How does a small helical protein grip a surface where charged side chains lie among patches of hydrophobic and aromatic ones? Covering the nonpolar patches is favorable, but taking water away from a charge is costly unless it receives a partner. That is the problem posed by the strands of our target, a DUF3237 domain-containing protein from Alphaproteobacteria.

Here is the target sequence: MTTLGAPLSPGMPRLTRVCSIRAEIGPAMEFDTSRGTGRAIFPITGGAAVGAGWQATILPGGADFARRLADGTYEIEARYFMRLDDGTLVMVQNAGRMVPQKDGSFHGRTRAELEVPEGAMAHLGDMVLFGTAYAPSDDEERVYIELWHAEV

We start from this 64-residue minibinder: GMTEAEVYEAFQAALHRLATAPVSPDPDGGPGPLSLKQRFALFDKTIALREEHNALKAEREARQ

Modelled complex:
């Protein structure tokens, strides 16, 4: 359909890496539910993020609210603050799936949102963000995340 | 050890490499993407350099 009415997109979006996040997590608080799934909370204990022209510290107090599926996939919903080096506080929300790999790692695909205050970084709050994530098999305390913006 | 300025330049170089590393294989045989382990080692190094720079800056400011 070359004529779908008014354009739904002004052009082909490009994916641009916005930032890389290393989240540090504590041991899961986890149990098997009566429905054949697992329920888990992974506390977020720290970490760091780097983006173009900014860097941040991941603050403790957030968590990943996860559901483990029968095939070992985790449906995730992470919420936490990061504080930029200039003191700016940003909320990160990141939701999607972490899929187990044969080597024991997990690969993630997510949708993310950044909530930002007014100021020089306000544009981060207007981005449509997709995430890739990786939990290494040999380090249960770290998750590596990249957030990507679809630009036109 | 490295000076505050030298650590900052090393941090900026690592950050630049992290931002610009290819994400897919080069069909013409040029440099391909970092392996996942290599990318995460680069990210860990970038974070360590940021922490070292911040520590040196804090030491300098405490002396002033």
């Amino acid at each position: 359909m070359t004529t779908l009415g008014a354009p739904l997109s002004p052009g082909m979006p490009r994916l641009t890496r916005v930032c890389s996040i290393r989240a540090e997590i504590g041991p899961a608080m986890e149990f098997d539910t009566s429905r054949g799934t697992g329920r888990a909370i992974f506390p977020i204990t720290g970490g760091a993020a780097v983006g173009a022209g900014w860097q941040a510290t991941i603050l403790p107090g957030g968590a990943d609210f996860a559901r483990r599926l029968a095939d070992g996939t985790y449906e995730i919903e992470a919420r936490y603050f990061m504080r930029l080096d200039d003191g700016t506080l940003v909320m990160v929300q990141n939701a999607g799936r972490m899929v187990p790999q044969k080597d024991g790692s997990f690969h993630g695909r997510t949708r993310a949102e950044l909530e930002v205050p007014e100021g020089a970084m306000a544009h981060l709050g207007d981005m449509v963000l997709f995430g890739t994530a990786y939990a290494p098999s040999d380090d249960e305390e770290r998750v590596y995340i990249e957030l990507w913006h679809a630009e036109v | 050890g490295m000076t505050e300025a030298e650590v900052y330049e090393a941090f900026q170089a690592a950050l630049h490499r992290l931002a610009t590393a290819p994400v897919s294989p080069d069909p013409d045989g040029g440099p391909g993407p970092l392996s996942l382990k290599q990318r995460f080692a680069l990210f860990d190094k970038t974070i360590a350099l940021r922490e070292e720079h911040n520590a040196l800056k804090a030491e300098r400011e405490a002396r002033q």

The binder meets the target with two helices joined by a loop. All the structures and binding effects we discuss are inferred by computation, and none has been observed in an experiment. Each variant is compared with the parent sequence, meaning the best design up to that point.

We begin in the binder's second helix, with F to W at position 43. The variant ranks worse. The phenylalanine lies against the target's S20, I21, R22 and Y144, whereas the tryptophan variant cannot be placed reliably. The larger ring may be too much for this space.

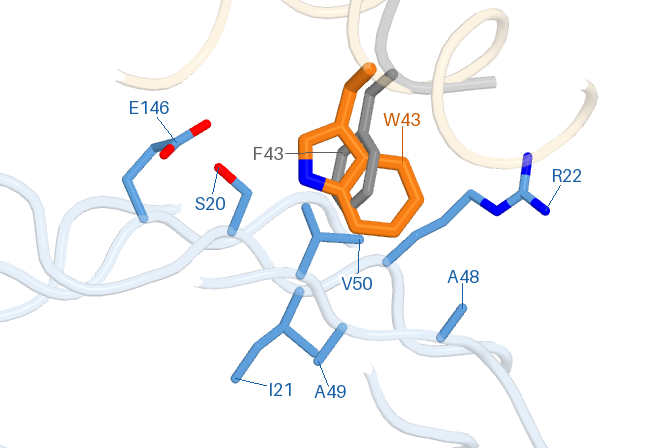
F to W at position 43, with the old side chain in gray, the new one in orange, and target residues including S20, I21 and R22 in blue. Here and below, any dashes link polar atoms that lie close in one sampled model; the text counts only contacts that most of the models share.

In the first helix, take F to A at position 11. The modelled interface deteriorates. The ring rests on the target's Q55, and a methyl group probably cannot cover the same surface, although there is no dependable model of the new complex to check.

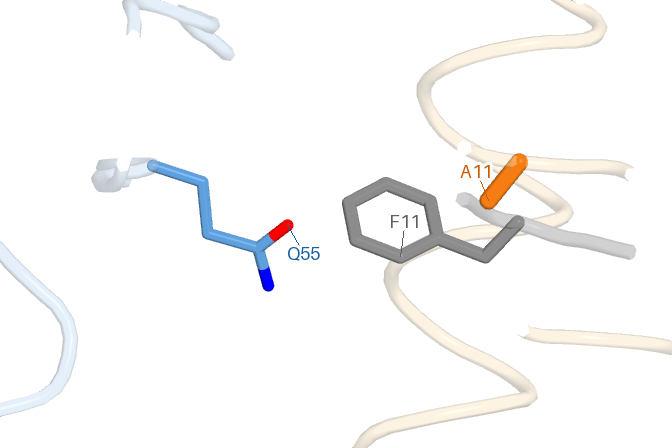
F to A at position 11, beside the target's Q55.

With R to L at position 50, the design ranks worse. This second-helix arginine lies against the target's Q55 and A56, hydrogen-bonds to T57 and forms a salt bridge with D85. How the variant would sit is uncertain, but a leucine side chain can supply neither polar interaction.

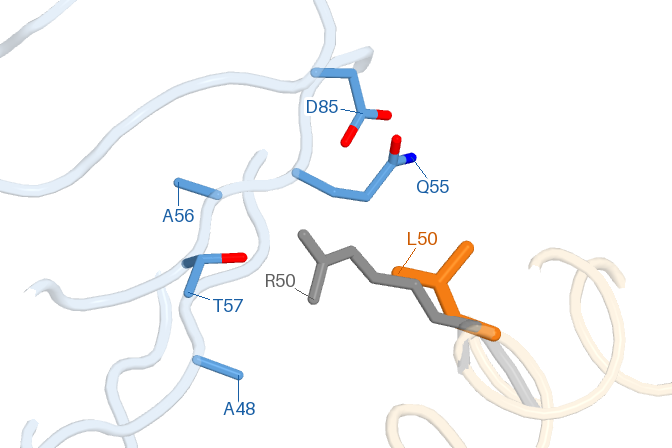
R to L at position 50, with target residues Q55, A56, T57 and D85.

Back at the other phenylalanine we tried, F to D at position 43 ranks worse. No trustworthy arrangement emerges for this variant. Presumably a short, charged side chain is a poor replacement for the nonpolar surface that meets the target's S20, I21, R22 and Y144.

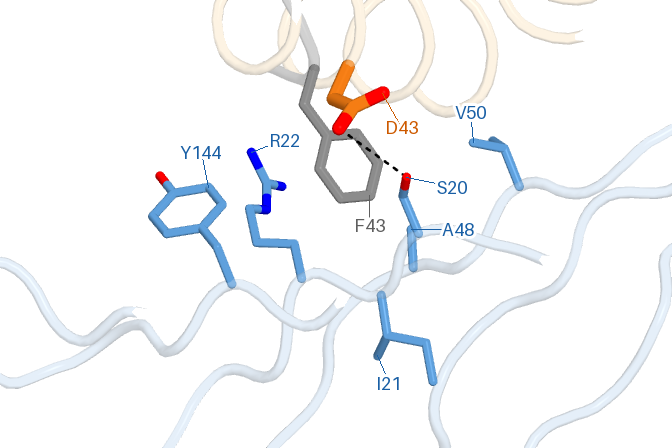
F to D at position 43, near target residues S20, I21, R22 and Y144.

Now consider A to M at position 19, toward the end of the first helix. The modelled interface improves. Alanine offers only a backbone hydrogen bond to the target's R17. Methionine keeps that bond and settles against R17 and V18, while the backbone of the binder's A21 also bonds to R17. The longer, flexible side chain seems to reach surface that alanine leaves unused. M19 joins the parent sequence.

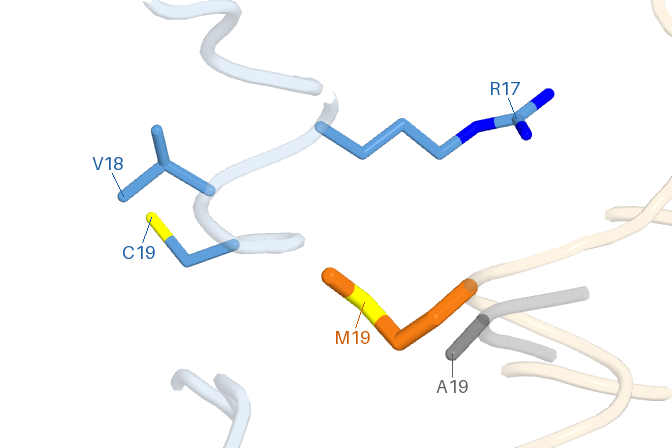
A to M at position 19, alongside target residues R17, V18 and C19.

In the second helix, F to E at position 40 leaves the ranking about the same. Phenylalanine touches the target's Y134 and Y144, while glutamate keeps only Y144 and approaches the like charge of D138. The binder's L36 gains contact with target H107, and M19 loses its backbone bond. These changes may roughly cancel, suggesting that the ring is dispensable. The parent sequence stays as it is.

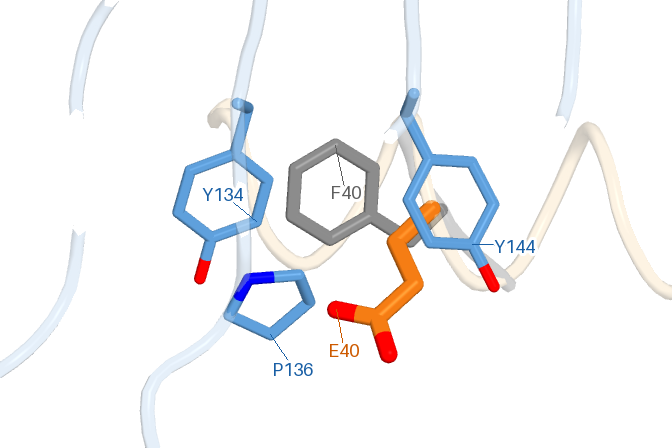
F to E at position 40, with target residues Y134, P136 and Y144.

In the binder's loop, A to S at position 21 makes no appreciable difference. Both residues hydrogen-bond to the target's R17 through the backbone, which probably explains why an added hydroxyl matters so little. We keep alanine.

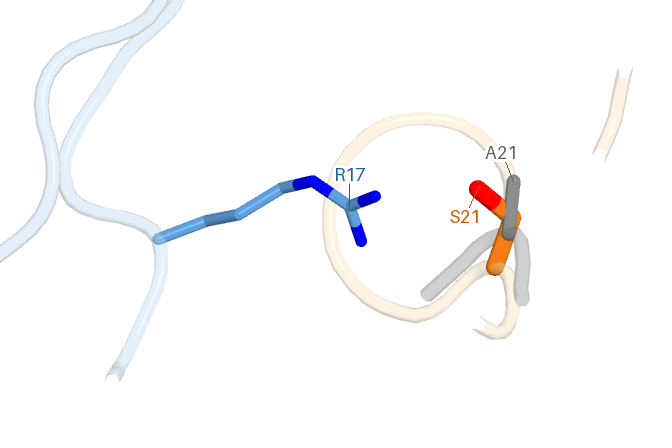
A to S at position 21, next to the target's R17.

What about a charge reversal, R to E at position 50? It ranks far worse. In the parent sequence, arginine bonds to the target's T57 and the backbone of A56, and pairs with D85. Glutamate would bring a negative charge toward that aspartate. Repulsion is plausible, though the variant's placement is too uncertain to show it.

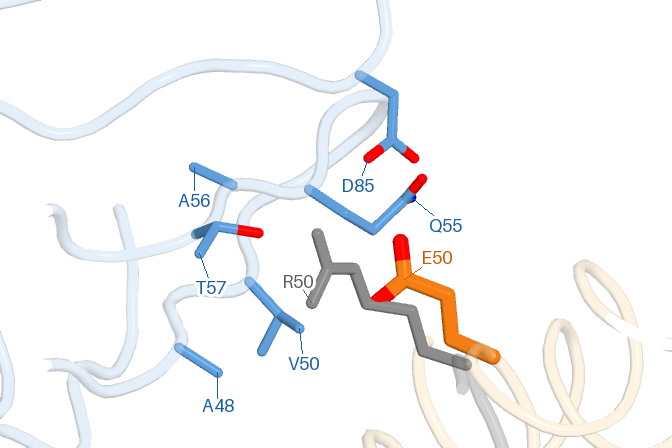
R to E at position 50, among target residues Q55, A56, T57 and D85.

One helical turn back, I to H at position 47 makes the modelled interface deteriorate. Isoleucine touches both R22 and A48 on the target, and histidine retains only A48. Although some contacts form elsewhere, the binder's F43 and D44 stop packing against target Y144, and D44 loses its salt bridge to target R142. The polar ring appears to unsettle its neighbors.

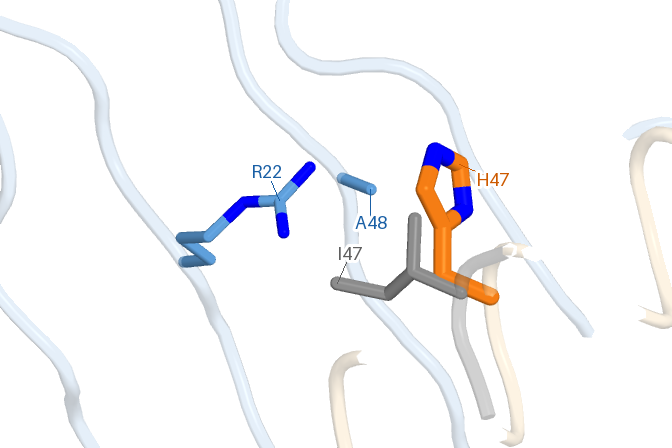
I to H at position 47, beside target residues R22 and A48.

Next comes F to L at position 43, which ranks far better. Leucine keeps contact with the target's S20, R22 and Y144 while giving up I21, and the binder's L18 now reaches S20 as well. A smaller hydrophobic side chain may let the helices seat more comfortably, though the contacts alone hardly explain so large a gain. The parent sequence now carries M19 and L43.

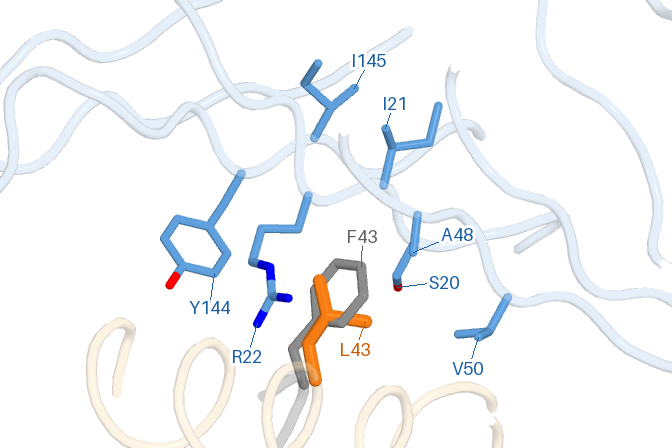
F to L at position 43, with target residues S20, I21, R22 and Y144.

On this new background we revisit R to L at position 50, and it ranks worse. This time we can inspect the contacts: leucine still lies against the target's Q55, but the hydrogen bonds to A56 and T57 and the salt bridge to D85 are gone. Nonpolar contact apparently cannot make up for them.

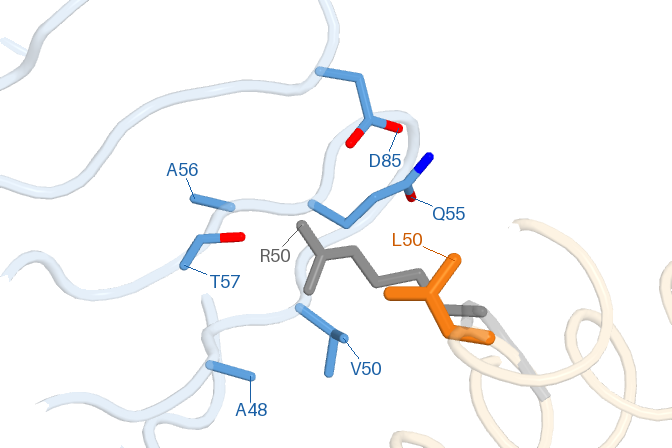
R to L at position 50, shown with target residues Q55, A56, T57 and D85.

When we make the mutation D to L at position 44, the modelled interface deteriorates sharply. From the second helix, aspartate forms salt bridges with the target's R22 and R142 and a hydrogen bond with Y144. Leucine touches both arginines but offers them no countercharge, which likely accounts for the penalty.

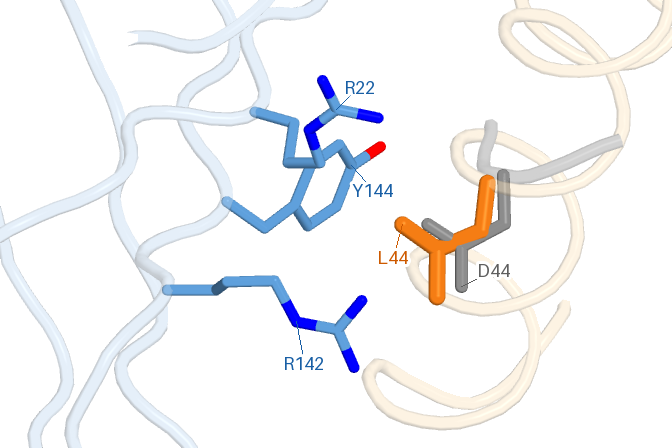
D to L at position 44, near target residues R22, R142 and Y144.

Earlier in the same helix, R to V at position 39 ranks far worse. Arginine pairs with the target's E146, despite sitting close to the positive R17, whereas valine scarcely reaches either. Among other shifts, the binder's L36 loses contact with target Y134. The salt bridge seems to be worth more than relief from the neighboring like charge.

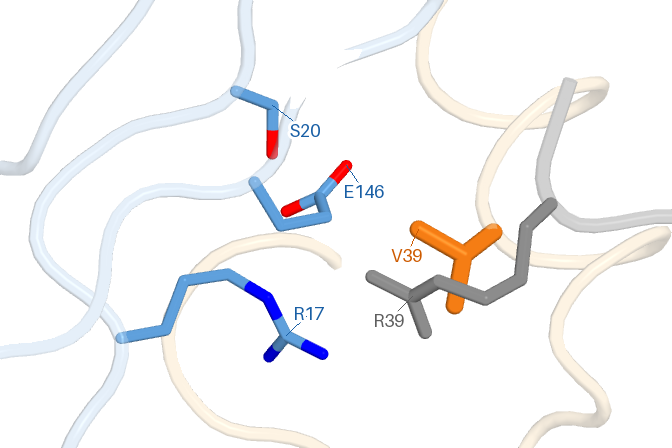
R to V at position 39, with target residues R17, S20 and E146.

Returning to the first helix, F to M at position 11 ranks about level with the parent sequence. Methionine only grazes the target's Q55, where phenylalanine rests firmly, and contacts elsewhere are both gained and lost. Given the earlier alanine result, side-chain bulk may matter more here than aromaticity. F11 stays.

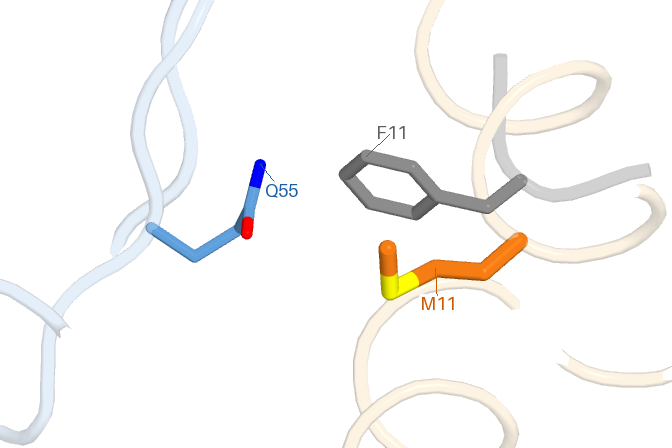
F to M at position 11, next to the target's Q55.

Suppose we try R to D at position 39. The modelled interface deteriorates. The charge relationships swap, so aspartate pairs with the target's R17 and sits near the like charge of E146. Meanwhile the binder's M19 and A21 lose their backbone bonds to R17, although L18 gains one. The new salt bridge appears to compensate only in part.

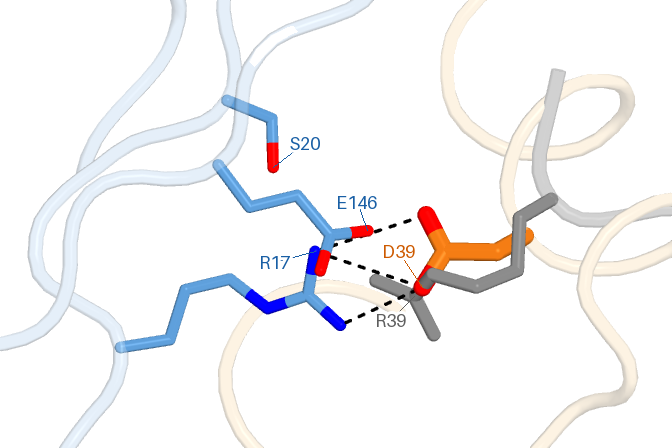
R to D at position 39, beside target residues R17, S20 and E146.

Trimming a side chain, R to A at position 50, gives a variant that ranks far worse. Alanine hardly reaches the target's Q55 and makes none of arginine's polar contacts. The binder's N54 picks up a hydrogen bond to Q55, but F11 loses its contact there. Losing packing as well as polar bonds may explain why this costs more than leucine does.

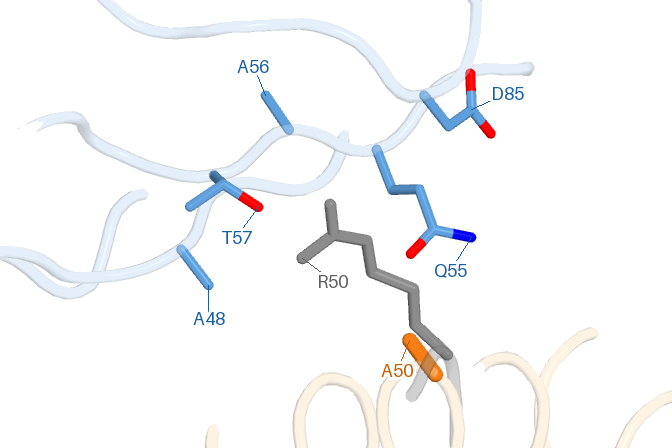
R to A at position 50, with target residues Q55, A56, T57 and D85.

With R to F at position 39, the modelled interface deteriorates greatly. The ring lies against the target's R17 and E146, but it cannot form arginine's salt bridge, and the binder's L36 again parts from target Y134. Reaching these charged residues seems insufficient without a complementary charge.

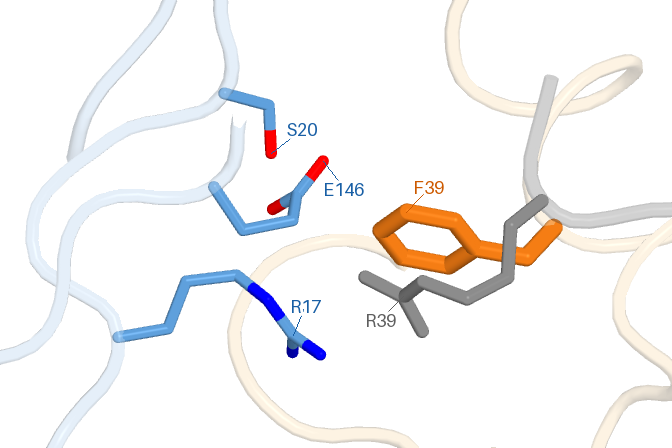
R to F at position 39, near target residues R17, S20 and E146.

The mutation I to W at position 47 ranks far worse. Tryptophan keeps the target's A48, leaves R22 and spreads over V50, A56 and T57. At the same time, the binder's T46 loses contact with target V50, and its R50 loses the bond to the A56 backbone. The large ring touches more of the target, but probably at its neighbors' expense.

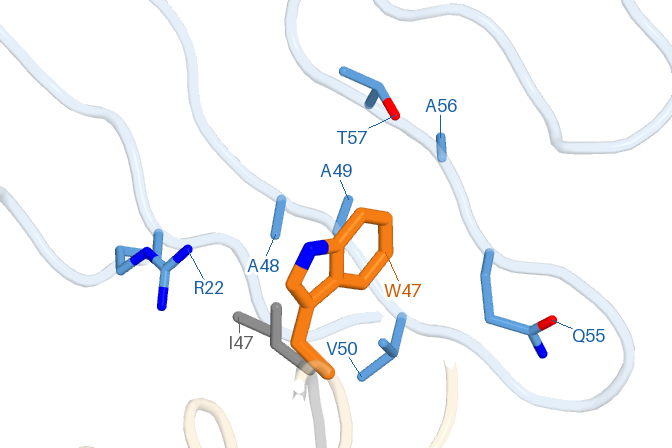
I to W at position 47, among target residues R22, A48, V50, A56 and T57.

Now take F to V at position 40. The variant ranks better. Valine keeps contact with the target's Y134 and Y144 and gives up P136, while the binder's D44 loses its salt bridge to target R142. These losses do not explain the improvement, though a compact nonpolar group may fit more easily against the tyrosines. We carry V40 forward.

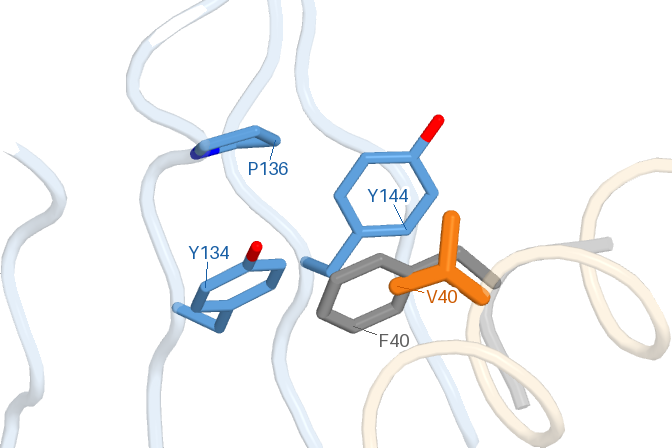
F to V at position 40, alongside target residues Y134, P136 and Y144.

The best design therefore combines M19, V40 and L43. It ranks far better than the start, and its interface is predicted with confidence.

Its sequence is: GMTEAEVYEAFQAALHRLMTAPVSPDPDGGPGPLSLKQRVALLDKTIALREEHNALKAEREARQ

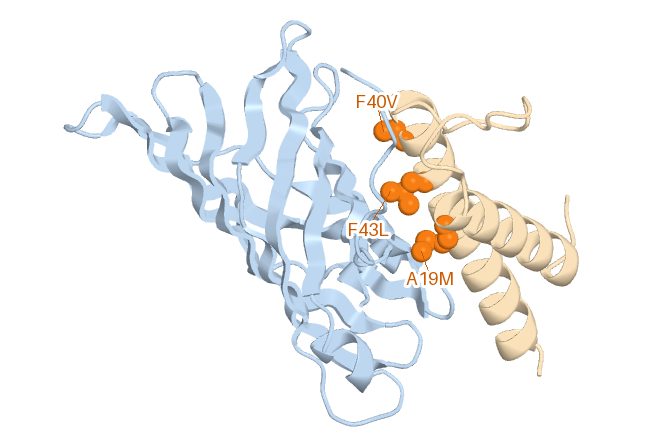
The whole final complex, with the target in pale blue, the binder in pale orange, and side chains that differ from the start as orange spheres.

So what does this target want from a binder? The predictions favor a second helix with matched charges: R39 for the target's E146, D44 for its R22 and Y144, and R50 for its D85, T57 and A56 backbone. Between those, they favor medium or small aliphatic side chains, with V40 against the target's tyrosines, L43 over S20, R22 and Y144, and I47 over R22 and A48.

On the first helix, the models prefer a sizeable residue at position 11, either phenylalanine or methionine, and a methionine at 19 that reaches along the target's strand from R17 to C19. Loop position 21 makes its contact through the backbone and accepts alanine or serine.

What the predictions disfavor is replacing the charges at binder positions 39, 44 and 50 with nonpolar groups, reversing them at 39 or 50, putting aspartate at 43, or placing rings at 43 and 47. On this surface, predicted binding seems to benefit most when hydrophobic side chains fit their own patch and leave room for the polar pairs around them.